The target is ferredoxin from Methanoregula sp.

Target sequence: MKVTIDRMQCVSCGSCWDTCPILFVQNAEDSFSEIVPEYQEKGDPATSIILPDTIDCARDAADLCPAAIITIVE

Starting nanobody (VHH), numbered sequentially along the chain: QVQLQESGGGLVQAGGSLRLSCAASGRIYSIYQMGWYRQAPGKEREFVATIRDTGITNYADSVKGRFTISRDNAKNTVYLQMNSLKPEDTAVYYCAAVLEEPVDSHRHKRKFSVYWGQGTQVTVSS

Folding the sequences together gives this model.
């Protein structure tokens, strides 16, 4: 499972990092959602590596995102 | 459908003030959050300020102490009072609203939708 965020459409509501803090954090510079550094693909804040099965909360975060900017790639 | 209309932009000299307004209209069940974002030419959109349904506010560090976000729930309207304006504040300012949708018997999770305004230009001359 791989996760992407269209970060420029984020409204900083906090639902993703409240729902799935192991994967999502608020970027301190722009306040938009980003993938935590541990799981970023090549340092890209918008794109994860292939995630371990223990990070299943990503689906809930995608479902709850009001802007529908979080995409799950199986 | 829901529409957001920004107003109050314009040209102002550095040190001046402007007050932006954003009115939401249409089918509105509940407003969870309203906020302001801005985009200068050649730059990515950046966060400015938000206000939650609880009244909790949040500001970008670059505007803290100079900008104040407020709301009028009866009018579904959010305001941004911008004081001590700098040339760096020059941008198109966008309003966004996060609306909560009604929960039905087949869905126990909260559902939100987001709507954006078309933007209002703020220009601060040196």
């Amino acid at each position: 499972m791989k996760v992407t965020i269209d970060r420029m459409q984020c409204v900083s509501c906090g639902s993703c990092w409240d729902t799935c803090p192991i994967l999502f954090v608020q970027n301190a510079e722009d306040s938009f959602s980003e993938i935590v550094p541990e799981y970023q693909e090549k340092g890209d804040p918008a794109t994860s590596i292939i995630l371990p099965d223990t990070i299943d909360c990503a689906r809930d975060a995608a479902d709850l995102c009001p802007a529908a900017i979080i995409t799950i790639v199986e | 459908q829901v529409q957001l209309q920004e107003s109050g932009g314009g040209l102002v000299q550095a040190g001046g003030s402007l007050r932006l307004s954003c009115a939401a209209s249409g089918r509105i069940y509940s407003i969870y959050q309203m906020g302001w974002y801005r985009q200068a030419p050649g730059k990515e959109r950046e966060f400015v300020a938000t206000i939650r349904d609880t009244g909790i506010t949040n500001y970008a560090d670059s505007v803290k102490g100079r900008f104040t976000i407020s709301r009028d729930n009866a009018k579904n309207t959010v305001y941004l009072q911008m004081n001590s304006l700098k040339p760096e504040d020059t941008a198109v300012y966008y309003c966004a609203a996060v609306l909560e949708e009604p929960v039905d018997s087949h869905r126990h999770k909260r559902k939100f939708s987001v709507y954006w305004g078309q933007g209002t230009q703020v220009t601060v001359s040196s």

Every structure here, and every gain, loss or lack of change in binding, is computed rather than measured.

## Trial 1: R110M+S113G

R110M+S113G, in the binder's CDR3, leaves predicted binding essentially unchanged, so the starting design remains the baseline. That design has no reliable placement on the target, leaving no old contacts to compare. In the variant, M110 finds no lasting partner and G113 only grazes target P66.

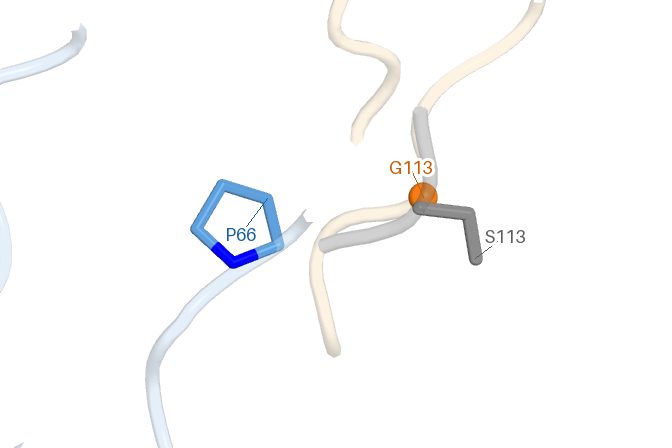
Binder edit S113G is shown with target P66, with the old side chain in gray, the new one in orange and the target in blue. Throughout, dashed lines are the polar contacts of just the one model drawn; the text counts only contacts that most of the models share.

## Trial 2: I56R+S105Y

With I56R+S105Y, predicted affinity stays about level, and the baseline stands. The edits add a positive charge to CDR2 and an aromatic ring to CDR3, but the binding mode is uncertain both before and after.

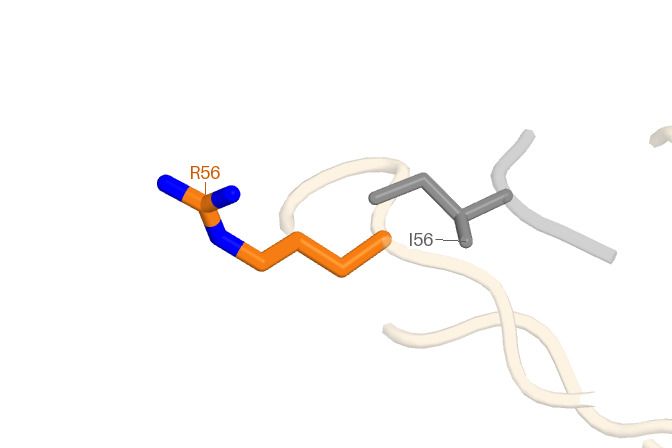
Binder edit I56R is shown, with no target residue near enough to draw.

## Trial 3: K111R

K111R makes no appreciable difference to predicted binding and is not kept. This CDR3 position retains its positive charge, and the nanobody still lacks a well-defined placement.

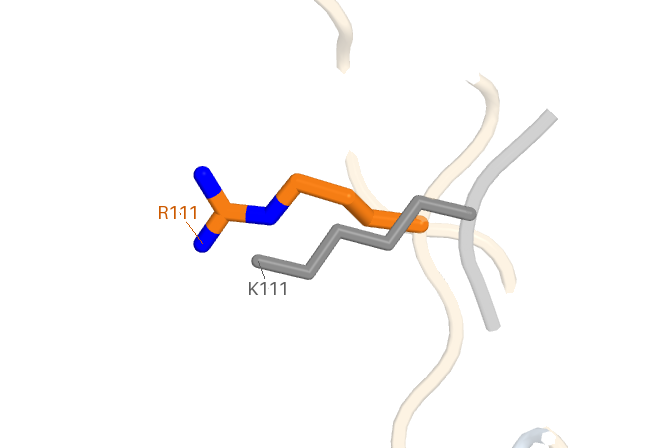
The view centers on binder edit K111R, with no target residue in drawing range.

## Trial 4: F112Y

Predicted binding is about the same with F112Y, so the baseline keeps its phenylalanine. The new CDR3 tyrosine rests against target P66. Aromatic rings often pair well with proline, but here the contact brings no evident advantage.

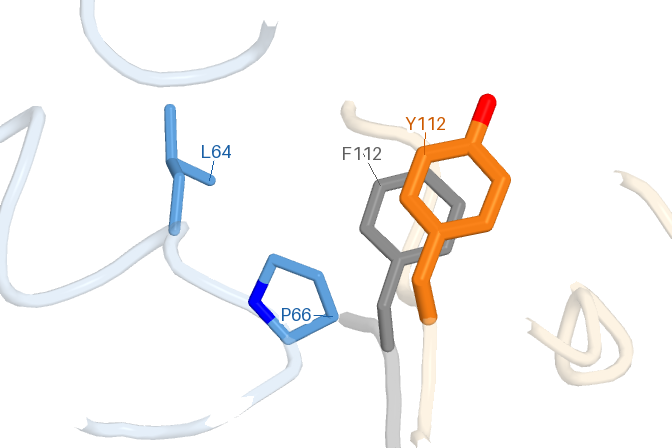
Binder edit F112Y appears with target L64 and P66.

## Trial 5: V114Y

V114Y is expected to hurt binding and is dropped. It replaces a compact, branched CDR3 side chain with a much larger ring. Crowding is one possible cause, though neither design is placed reliably enough for contacts to show it.

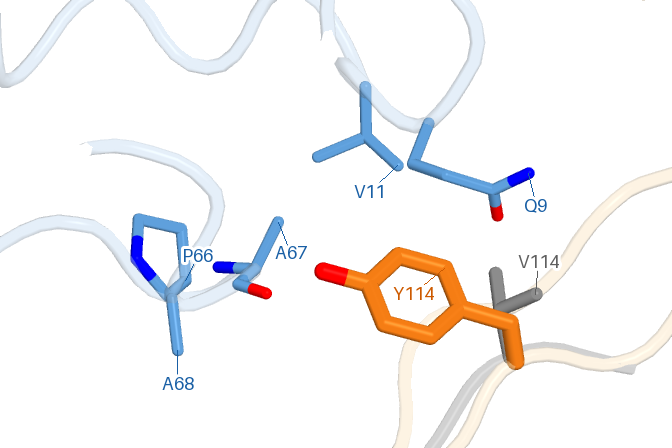
Binder edit V114Y is shown with target Q9, V11, P66, A67 and A68, with the old binder laid onto the new pose.

## Trial 6: A96W+F112V

A96W+F112V gives lower predicted affinity, and neither edit is kept. The pair adds bulk at the base of CDR3 and removes a ring farther along the loop. There are no dependable contacts to explain the loss or assign it to either edit.

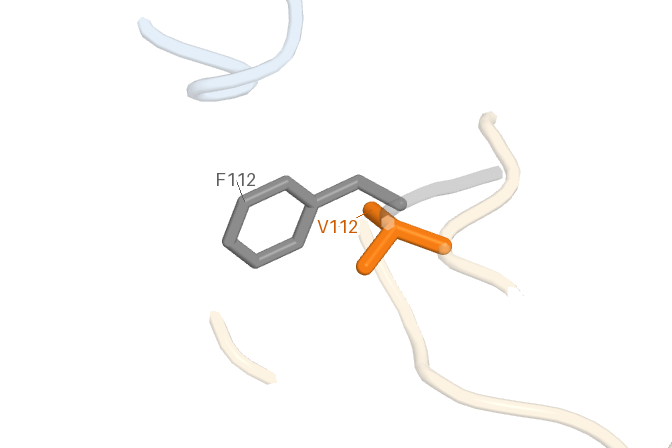
Binder edit F112V is shown with the old binder superposed on the new pose and no target residue close enough to draw.

## Trial 7: A96F

A96F reduces predicted binding, so A96 stays in the baseline. The binding mode remains unresolved. Both designs with an aromatic residue at binder position 96 fare worse, which suggests that the base of CDR3 has little room for bulk.

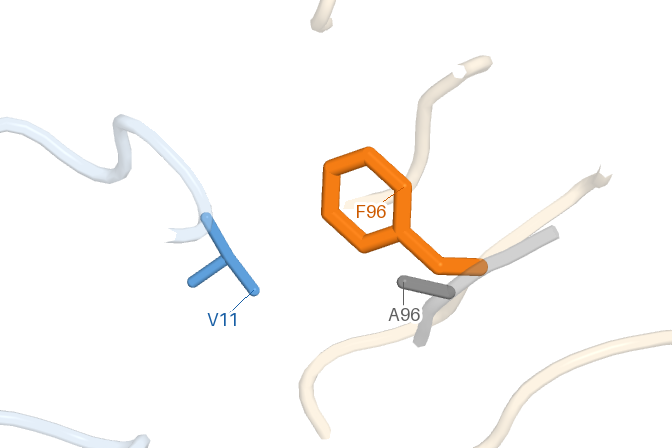
Binder edit A96F is drawn with target V11.

## Trial 8: K109R+R110N

K109R+R110N has a roughly neutral effect on predicted binding and is set aside. CDR3 loses one positive charge overall, but with neither version docked convincingly, this says little about any particular charge pair.

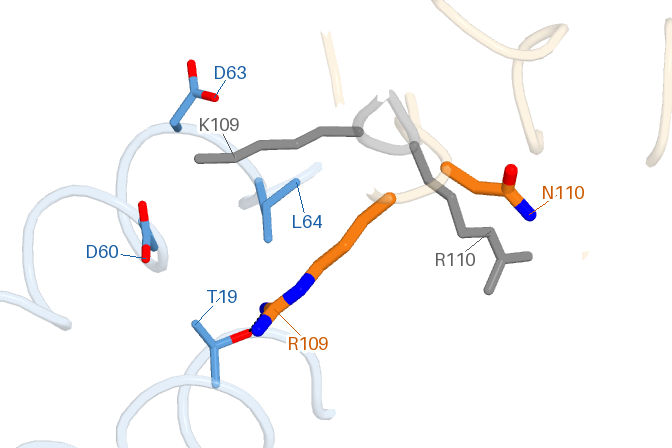
Binder edits K109R+R110N appear with target T19, D60, D63 and L64.

## Trial 9: V98L+V114D

Predicted binding is weaker with V98L+V114D, and the baseline keeps both CDR3 valines. One edit enlarges a nonpolar side chain, while the other introduces a negative charge. Either could be responsible, and no trustworthy contacts distinguish them.

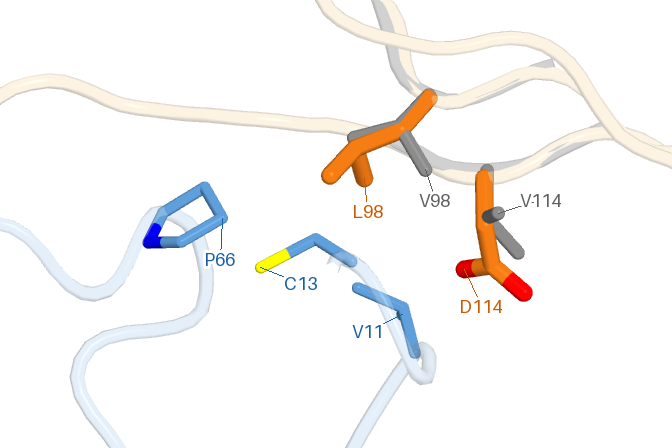
Binder edits V98L+V114D are shown with target V11, C13 and P66, with the old binder overlaid on the new pose.

## Trial 10: T54D+N58Q

T54D+N58Q, in CDR2, greatly improves predicted binding and becomes the baseline. The previously uncertain complex now has a defined arrangement, in which binder Q58 forms a hydrogen bond to target Q26. Binder D54 makes no consistent contact with the target.

Glutamine carries the same amide as asparagine on a side chain one carbon longer, so extra reach is a plausible explanation. The edits arrive together, however, and D54 could contribute indirectly through the shape of the loop.

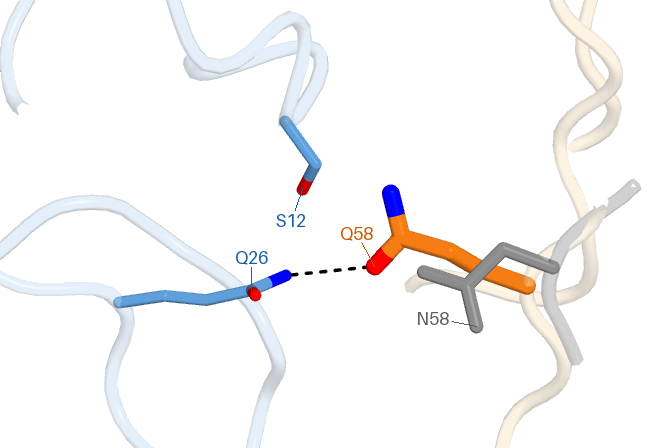
Binder edit N58Q is shown with target S12 and Q26.

## Trial 11: R52F+S113Y

Predicted affinity is higher with R52F+S113Y, and both edits join the baseline. In CDR2, R52 has no stable partner, whereas F52 lies against target C13, whose sulfur-containing side chain suits a nonpolar ring. In CDR3, Y113 only brushes target P66, as the serine does.

Elsewhere, binder Y37 gains packing against target F32. The salt bridge from binder K109 to target D60 disappears, as does the contact of binder F112 with target L64. The new packing may outweigh these losses, but neither edit can be credited alone.

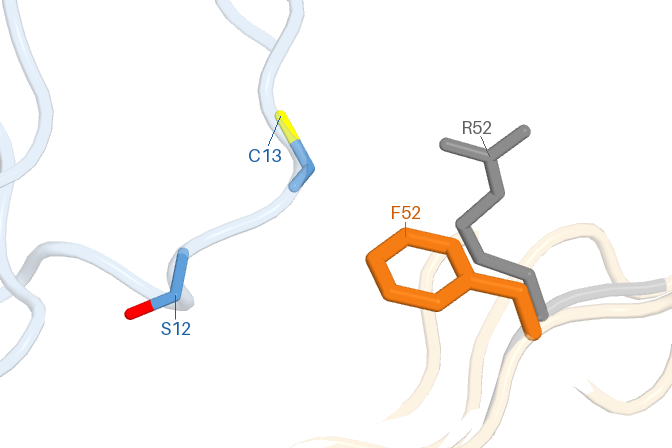
Binder edit R52F appears with target S12 and C13.

## Trial 12: Q58N+F112L

Q58N+F112L weakens predicted binding and is discarded. Returning binder position 58 to asparagine removes the hydrogen bond to target Q26, and binder Y37 also loses its packing with target F32. Binder L112 still sits against target P66, as the phenylalanine does. This supports the idea that glutamine's reach matters, although the leucine may share the blame.

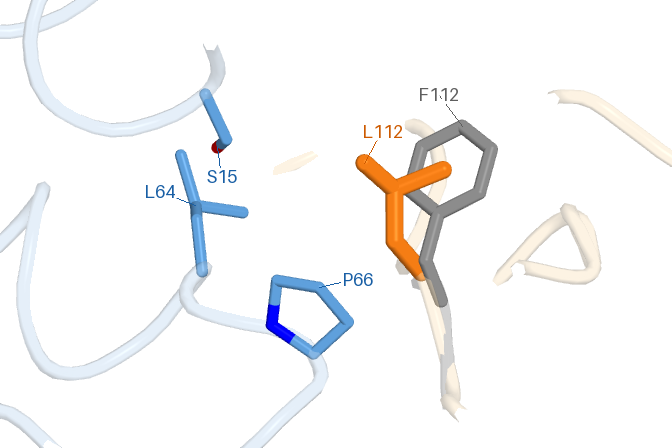
Binder edit F112L is drawn with target S15, L64 and P66.

## Trial 13: F52A+Y113R

With F52A+Y113R, predicted binding is reduced, so the baseline stands. Binder A52 lacks the phenylalanine's contact with target C13, while R113, like the tyrosine, hardly meets target P66. The cost could come from lost bulk at 52, the new charge at 113, or both.

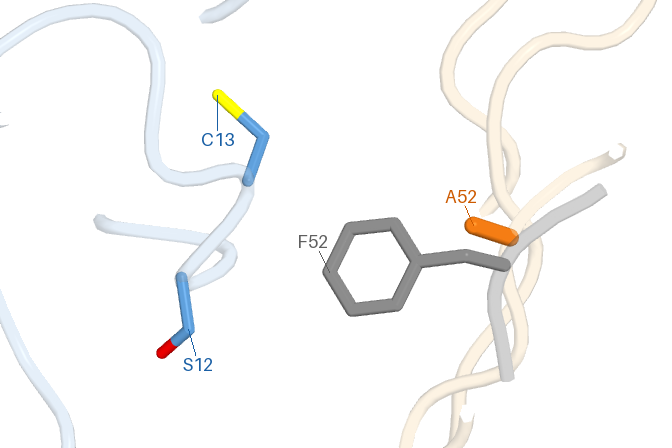
Binder edit F52A is shown alongside target S12 and C13.

## Trial 14: V114W

V114W sharply lowers predicted affinity and is rejected. In the baseline, binder V114 nestles against target V11, P66 and A67, and its backbone forms a hydrogen bond with the backbone of P66. With tryptophan, the nanobody can no longer be placed with confidence.

The likely reason is fit. Valine appears to fill a small nonpolar site while letting the backbones approach, and a large ring could force them apart. That agrees with the loss from V114Y. Aspartate, tried only alongside V98L, would suit the site poorly because of its charge.

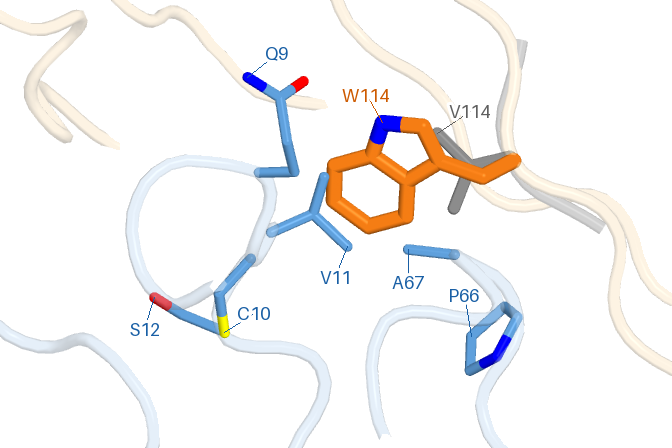
Binder edit V114W is shown with target Q9, C10, V11, S12, P66 and A67, with the variant laid onto the earlier design's pose.

## Trial 15: F112A

F112A makes predicted binding stronger and is carried into the baseline. Binder F112 packs against target P66, whereas alanine barely reaches it, so the contacts do not explain the gain. Removing the ring might let CDR3 settle more comfortably, but that is conjecture. The earlier valine and leucine variants cannot test it, since each carries a second edit.

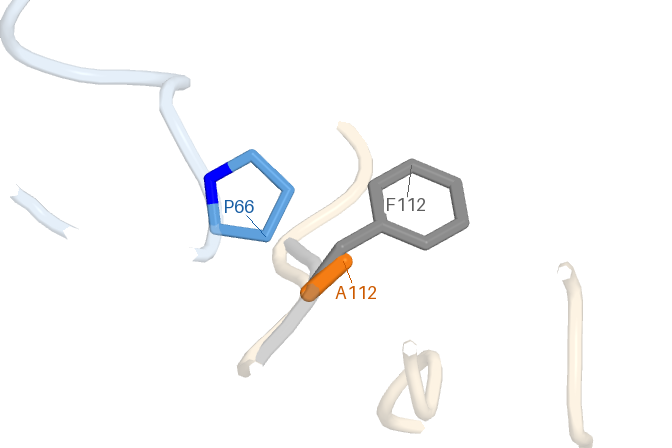
Binder edit F112A appears with target P66.

## Trial 16: Q33N+Y113S

Predicted binding is much weaker with Q33N+Y113S, and neither edit is kept. In CDR1, Q33 hydrogen-bonds to the backbone of target V11 and packs against target C13. The shorter N33 bonds to the backbones of target V11 and S12 but gives up that packing. Binder position 113 stays in marginal contact with target P66.

The nanobody also shifts. Its Y37 loses a hydrogen bond to the target V11 backbone and its packing against target V11 and F32, bonding to the target C10 backbone instead. Binder R45 gains a backbone hydrogen bond with target Q9, and binder F52 gains contact with target S12. The shorter amide may draw the nanobody into a less favorable register that these new contacts cannot offset, though Q33N is not tested alone.

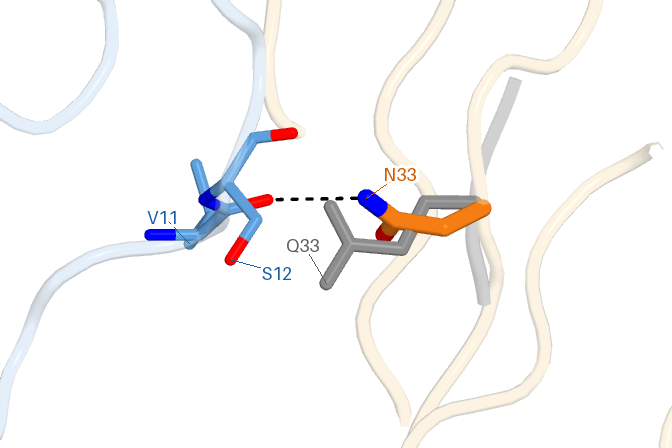
Binder edit Q33N is drawn with target V11 and S12, with the old binder superposed on the new pose.

## Trial 17: A112W+Y113I

A112W+Y113I leaves predicted affinity about where it is, and the baseline is retained. Binder W112 restores packing against target P66, while I113 skims that residue just as the tyrosine does. Added contact with the proline again brings no clear benefit. The tolerated tryptophan also argues against a simple size limit at 112, although the two edits could offset each other.

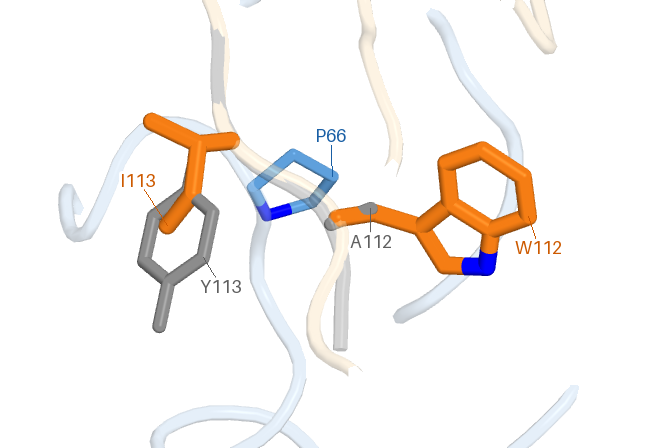
Binder edits A112W+Y113I are shown with target P66.

## Trial 18: F52I

Predicted binding is effectively unchanged by F52I, so F52 stays. Binder I52 does not maintain the phenylalanine's contact with target C13, which suggests that this contact is dispensable. It is therefore a doubtful sole explanation for the gain with R52F+S113Y or the loss with F52A+Y113R. Nonpolar bulk at 52, or the accompanying edits at 113, may matter more.

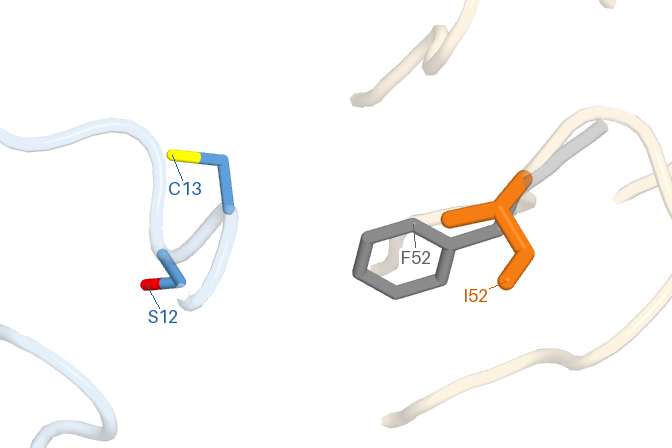
Binder edit F52I appears with target S12 and C13.

## The resulting design

The best design is the baseline set in trial 15, carrying R52F+T54D+N58Q+F112A+S113Y. Its predicted binding is far stronger than that of the starting design, and its interface is modelled with confidence.

Final sequence: QVQLQESGGGLVQAGGSLRLSCAASGRIYSIYQMGWYRQAPGKEREFVATIFDDGITQYADSVKGRFTISRDNAKNTVYLQMNSLKPEDTAVYYCAAVLEEPVDSHRHKRKAYVYWGQGTQVTVSS

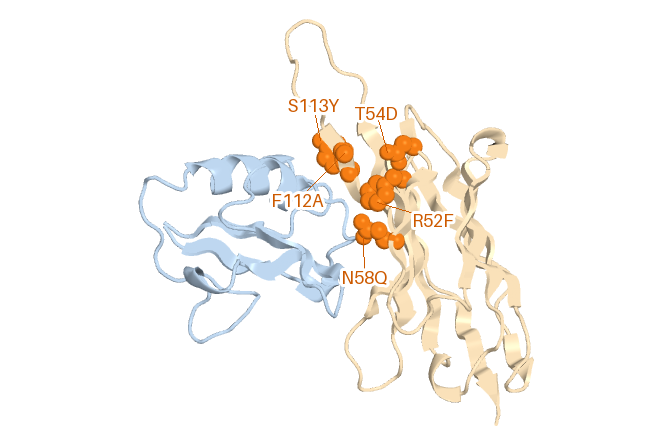
The whole final complex is shown with the target in pale blue, the binder in pale orange and the side chains that differ from the start as orange spheres.

## What this target wants from a binder

The predictions favor close nonpolar packing around target V11, P66 and A67. Binder V114 is central, with a compact side chain that meets all three and a backbone that bonds to P66. Binder V98 adds packing against target P66, and binder W116 against target V11. The framework extends the interface through Y37 on target V11 and F32, F47 on target S12, S31 and F32, and E44 on target M8. These framework residues are never edited, so their importance is inferred from contacts alone.

The favored polar side chains are glutamines at binder positions 33 and 58. Q33 joins binder Y37 in hydrogen-bonding to the target V11 backbone and also packs against target C13, while Q58 reaches target Q26. Designs with asparagine at either position have lower predicted affinity, though that evidence comes from paired edits.

Other binder positions allow more freedom. Position 52 accepts phenylalanine or isoleucine, both sizeable and nonpolar. At 112, alanine is favored over phenylalanine, yet tryptophan is tolerated alongside I113. Neither D54 nor Y113 has a demonstrated contribution of its own.

The predictions argue most clearly against large rings at binder positions 114 and 96, and more tentatively against a negative charge at 114. They favor preserving the fit around binder Q33, Y37, Q58 and V114 over adding contacts at its expense.